User: How does a binder grip a site where greasy side chains lie among lysines and arginines, with acidic residues nearby? My target is a transglycosylase from Clostridiaceae, and my binder is a nanobody.

Target: MKVICDNCKREFEMSQDKLKEKYLGAMYTEVCYECPYCNQKHLVCVMNTKCRKLKRRIKIKSLRKFKNTNDMDKVLADKDIDNIQKEFKKEMNRINGK

Starting nanobody: QVQLQESGGGLVQAGGSLRLSCAASGGTISNYLLAWFRQAPGKAREFAAGITDDGDYTDYEDSVKGRFTISRDNAKNTMYLQMNSLKPEDTAVYYCAAREDYVYTGQPPYSAKAYWGKGTQVTVSS

Predicted starting complex, target first:
Amino acid sequence: MKVICDNCKREFEMSQDKLKEKYLGAMYTEVCYECPYCNQKHLVCVMNTKCRKLKRRIKIKSLRKFKNTNDMDKVLADKDIDNIQKEFKKEMNRINGK
Amino acid sequence: QVQLQESGGGLVQAGGSLRLSCAASGGTISNYLLAWFRQAPGKAREFAAGITDDGDYTDYEDSVKGRFTISRDNAKNTMYLQMNSLKPEDTAVYYCAAREDYVYTGQPPYSAKAYWGKGTQVTVSS
Repeated sequence: MKVICDNCKREFEMSQDKLKEKYLGAMYTEVCYECPYCNQKHLVCVMNTKCRKLKRRIKIKSLRKFKNTNDMDKVLADKDIDNIQKEFKKEMNRINGK
Repeated sequence: QVQLQESGGGLVQAGGSLRLSCAASGGTISNYLLAWFRQAPGKAREFAAGITDDGDYTDYEDSVKGRFTISRDNAKNTMYLQMNSLKPEDTAVYYCAAREDYVYTGQPPYSAKAYWGKGTQVTVSS
């Protein structure tokens, strides 16, 4: 995704590997990225405990997908991961959209 | 594009040890799921070990648990496989693999591409 930095006005490609997490206390975690040109911090969202657990479940199941050499097991793993990602998105929208 | 190169393979006697390395270039692997696969002669390629992007969860094929240890050093852009107590049945070509994690984007899992190394031969003699 292309973004424009509010501070230096330069455009750059933002991807998931550029996101950083910072504990805020009270069981909340900030998700942010930094402009590669000026290092300005940009807040994306916050996560609660439920979101962090869902994120971990997605990571573990994605790793286990590598174990699956059978095509049907890969399809079932993809469906399971997709369902958890939908739940993650729903909870993230709930806590960040209000 | 991330490109992966294995090293550290060779010939070793049963009971011996080897450490495989997988160096990445053309991009950082810090947010990638990483794994080692192996393919013995006449067999399908099979999962041996895997590690999450932050290194906090690892998984192993049952036949290598307790003998193999996967690790990663994101600062060096490298993954490792320490292989101890090697057996002749561990003889295989070992491949490193990397897959991007799309947790925040909600992308369908089937769109995540895996990147593969060329493989390194490990031969364990009796």

Model: It has to cover nonpolar surface while accommodating the charges. All structures and outcomes here are computed, not measured. Numbering runs sequentially along each chain, without an antibody scheme.

The site is mostly helical. The nanobody's framework residues F37 and F47 rest on target F66, and its CDR2 aspartates pair with target R56, K59 and K67. In CDR3, V103 and Y104 lie against target K55 and F88.

User: What does I51W do?

Model: Computed binding holds steady, so the starting design remains the running best. This CDR2 residue only grazes target L63, whether isoleucine or tryptophan. Some contacts come and go elsewhere, but the larger ring finds no new partner.

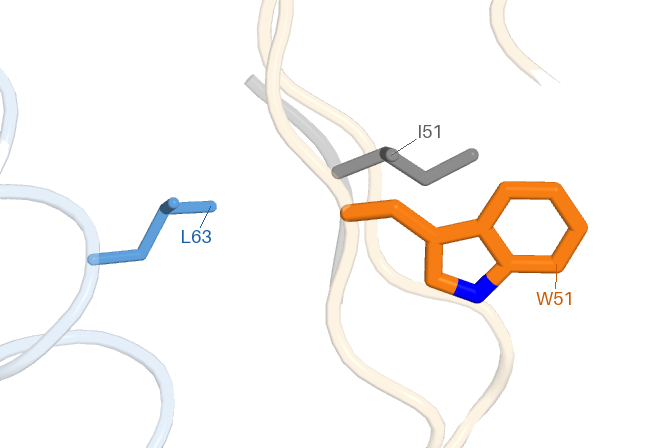
I51W beside target L63, with the old side chain in gray, the new one in orange and target residues in blue. The close-ups each come from a single predicted structure, whose polar contacts are dashed; the text follows the consensus of the predictions, so the two can differ.

User: And G50W+V103Y?

Model: Computed binding goes down, and neither mutation is kept. Binder G50 originally skims target L63, while V103 fits against target K55, I58 and F88. The candidate has no reliable pose. Crowding by the rings is plausible, but either could be responsible.

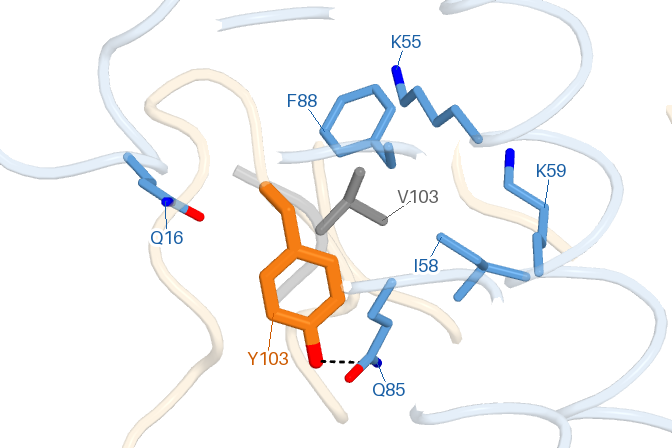
V103Y with target Q16, K55, I58 and F88.

User: What about D101N?

Model: Computed binding goes up, making this the running best. Both versions of this CDR3 residue make a backbone hydrogen bond to target Q16. Elsewhere, binder D54 and D56 gain salt bridges to target K59, and binder R99 no longer sits close to the like charge of target K65. Removing the negative charge may help indirectly, by letting nearby charges rearrange.

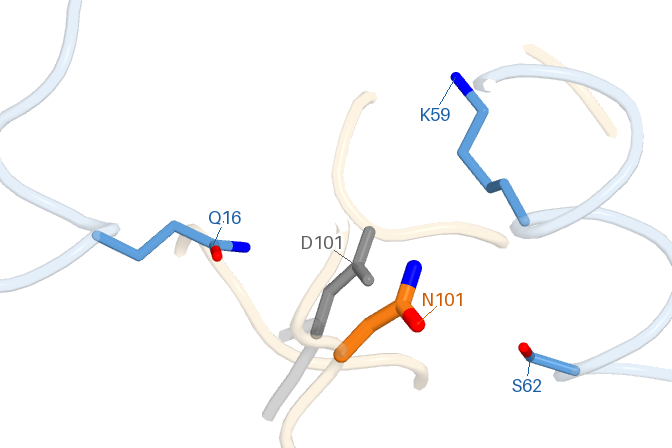
D101N with target Q16, K59 and S62.

User: How does T52Q+D59A+A112L fare on top of that?

Model: Computed binding is about level, and the running best stands. Binder Q52 adds a hydrogen bond to the backbone of target K59, and L112 reaches target L76. However, A59 trades the salt bridge to target K67 for contact with target L63. The pose shifts, and the gains and losses may cancel.

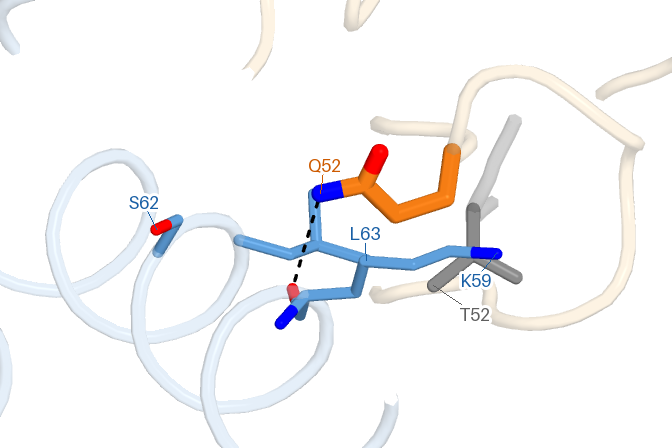
T52Q with target K59, S62 and L63.

User: What happens with V103I?

Model: It sends computed binding up and joins D101N in the running best. Isoleucine keeps valine's contacts with target K55 and I58, reaches target F88, which valine no longer does in the D101N design, and makes a backbone hydrogen bond to target Q85. One extra carbon probably fills this nonpolar space better.

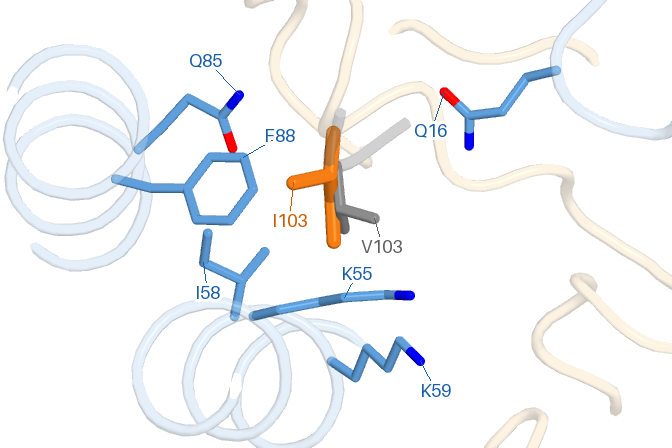
V103I with target K55, I58, Q85 and F88.

User: And G50M?

Model: Computed binding goes down sharply, so glycine stays. Its light touch on target L63 gives way to a complex that cannot be placed with confidence. This single mutation suggests there is little room for a long side chain here.

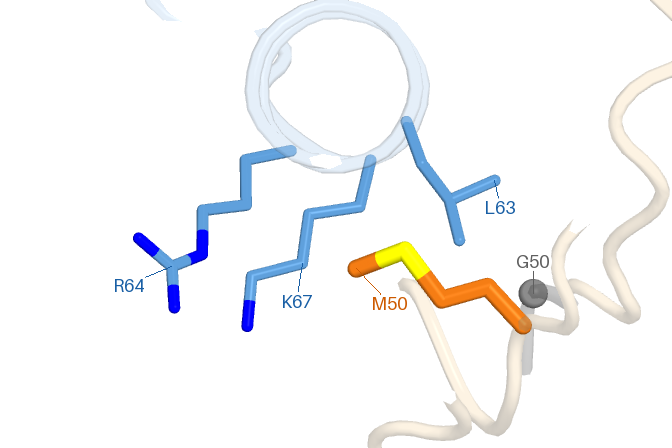
G50M with target L63, R64 and K67.

User: What comes of Y104F+Q107Y?

Model: The pair takes computed binding down and is set aside. Without the hydroxyl, binder F104 loses hydrogen bonds to target E21 and K55, though it still meets target L19 and V31 and adds F88. Binder Q107 brushes target Q85, whereas Y107 has no stable partner. The lost bonds could matter, but the two mutations are not separated.

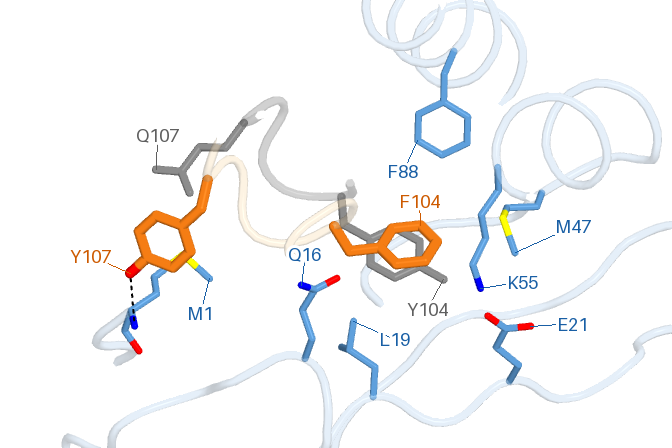
Y104F+Q107Y with target L19, E21, K55 and F88.

User: How about D56Y?

Model: There is little change in computed binding, and aspartate is retained. Its salt bridge to target R56 is replaced by a ring lying against target R56 and I60, while binder D54 takes over pairing with that arginine. The neighboring acid may be compensating.

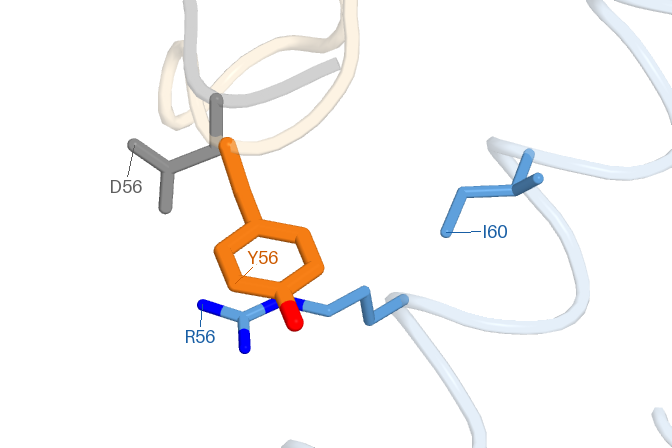
D56Y with target R56 and I60.

User: What does S30R+L33N+Y104F give?

Model: Computed binding goes up, and all three enter the running best. In CDR1, R30 hydrogen-bonds to the backbone of target D17, where serine has no lasting contact. Binder N33 exchanges leucine's packing against target K59 and F66 for a hydrogen bond to the K59 backbone and contact with target L63.

Binder F104 again gives up the hydroxyl's bonds, but now nestles among target L19, V31, M47, K55 and F88, with a backbone hydrogen bond to target Q16. Phenylalanine is evidently acceptable in this company, though no single mutation can take the credit.

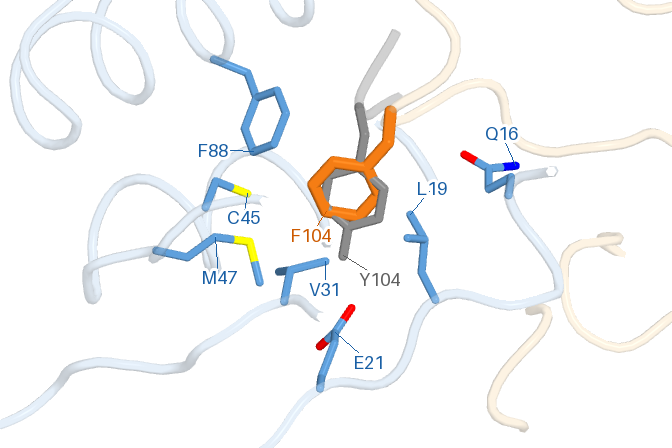
Y104F with target L19, E21, V31, M47 and F88.

User: And G50L?

Model: Computed binding goes far down, and the candidate is dropped. Leucine presses on target L63, F66 and K67, where glycine hardly reaches L63. Yet the pose shifts, binder F37 and F47 leave target F66, and binder N33 loses its hydrogen bond. The side chain seems to act as a wedge, making its own contacts at its neighbors' expense.

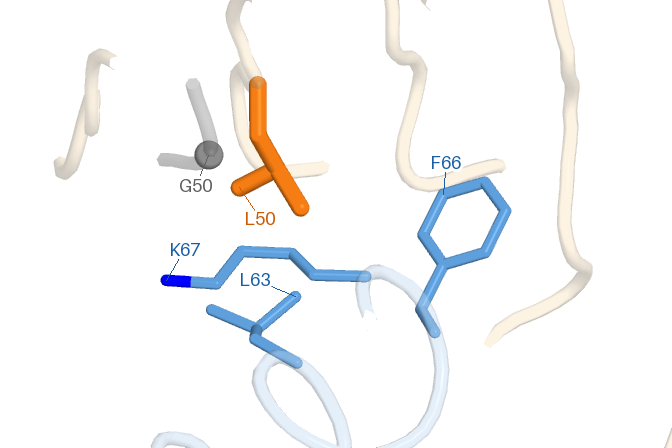
G50L with target L63, F66 and K67.

User: What is the result of T28I+N33W?

Model: Computed binding moves down, leaving the running best as it is. Binder I28 loosens threonine's contact with target D17. W33 keeps the bond to the target K59 backbone and spreads over target K59, S62, L63 and F66, but binder A35 and F37 lose hold of F66. The indole may displace them, although the mutation at 28 could also contribute.

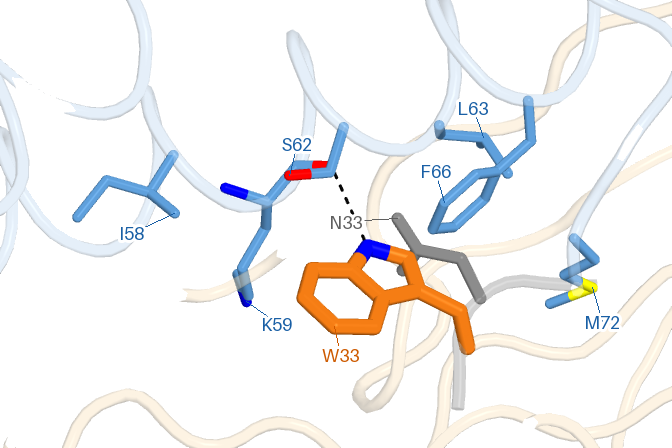
N33W with target K59, S62, L63 and F66.

User: What about T28S alone?

Model: Computed binding is essentially unchanged, and threonine stays. Serine lets go of target D17 with no other contact changing, which suggests that this CDR1 contact contributes little.

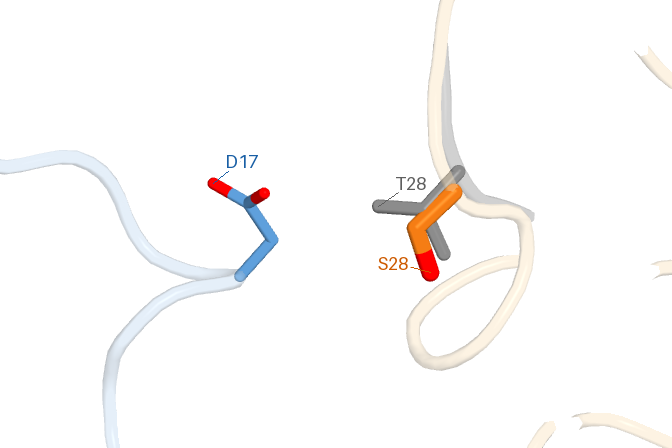
T28S with target D17.

User: How does N31T+Q107Y do?

Model: With this pair computed binding goes up, and both are carried forward. Binder T31 gives up asparagine's hydrogen bond to the target Q16 backbone but lies against both Q16 and D17, and binder R30 also settles onto D17. In CDR3, Y107 loses a backbone hydrogen bond to target Q85 and only skims it. A closer CDR1 fit is a plausible reason, but neither mutation is tested alone.

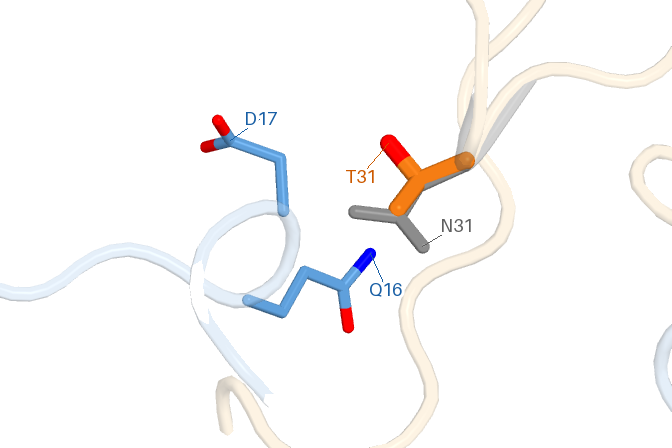
N31T with target Q16 and D17.

User: And G106E?

Model: Computed binding stays about where it is, so the mutation is not adopted. Glycine has no regular partner, and glutamate only just reaches target K89, forming no salt bridge. Binder T105 gains a backbone hydrogen bond to that lysine without evident benefit.

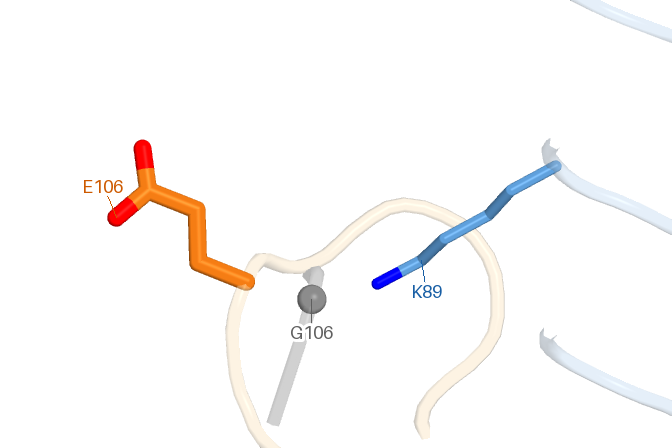
G106E with target K89.

User: What follows from Y102W+G106A+Y110D?

Model: Computed binding goes down, and none of them is kept. Binder W102 retains the backbone hydrogen bond to target Q85 and adds contact with target Q16, while position 106 remains unengaged. D110 loses tyrosine's contact with target D78, and binder P109 leaves target I81. Putting an acid near D78 may be unfavorable, but its effect is not isolated.

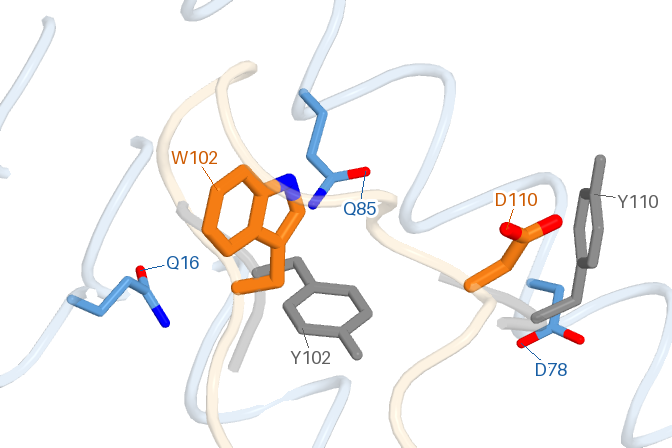
Y102W+Y110D with target Q16, D78 and Q85.

User: What does P108S do?

Model: It brings computed binding down, so proline remains. Proline only grazes target Q85, and serine has no steady partner. Target K59 loses packing with binder D53 but gains a salt bridge to binder D56. These contacts do not readily explain the result; proline may help hold CDR3 in shape.

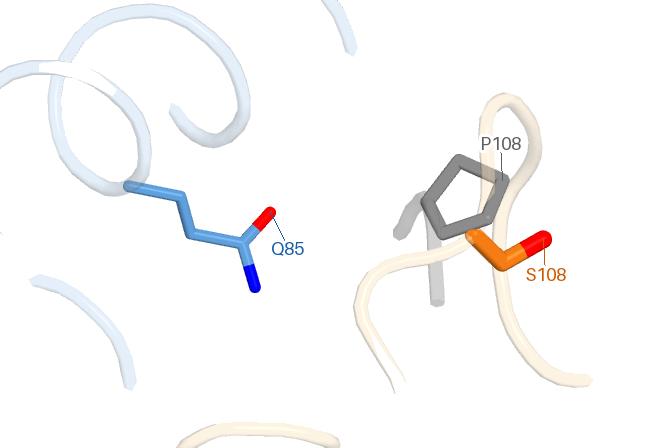
P108S with target Q85.

User: Which design is best overall?

Model: It carries S30R+N31T+L33N+D101N+V103I+Y104F+Q107Y. Its computed binding is far above the starting design's, and its interface is predicted with confidence.

Its sequence: QVQLQESGGGLVQAGGSLRLSCAASGGTIRTYNLAWFRQAPGKAREFAAGITDDGDYTDYEDSVKGRFTISRDNAKNTMYLQMNSLKPEDTAVYYCAARENYIFTGYPPYSAKAYWGKGTQVTVSS

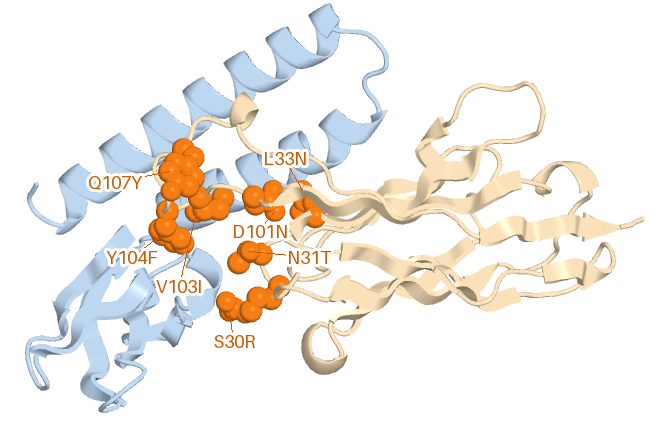
The whole final complex, with the target in pale blue, the binder in pale orange and side chains that differ from the start as orange spheres.

User: What does this target want from a binder?

Model: The predictions favor nonpolar CDR3 side chains around target F88: isoleucine at 103, and an aromatic ring at 104 against target L19, V31 and M47. Nearby, they favor neutral asparagine over aspartate at binder 101, and proline over serine at 108.

Along the basic helix, the favored design covers target F66 with A35, F37 and F47, and target I60 and L63 with T52 and Y57. Its CDR2 acids meet target R56, K59 and K67, although individual salt bridges appear exchangeable. In CDR1, the predictions favor R30 and T31 around target Q16 and D17, and a compact hydrogen-bonding N33, each supported only in combination.

Above all, they favor keeping glycine at binder 50, since every candidate with a larger residue there loses computed binding. More tentatively, they disfavor large rings at binder 33 and 103 and an acid at 110. Extra contact from one side chain seems a poor bargain when it pushes its neighbors off the target.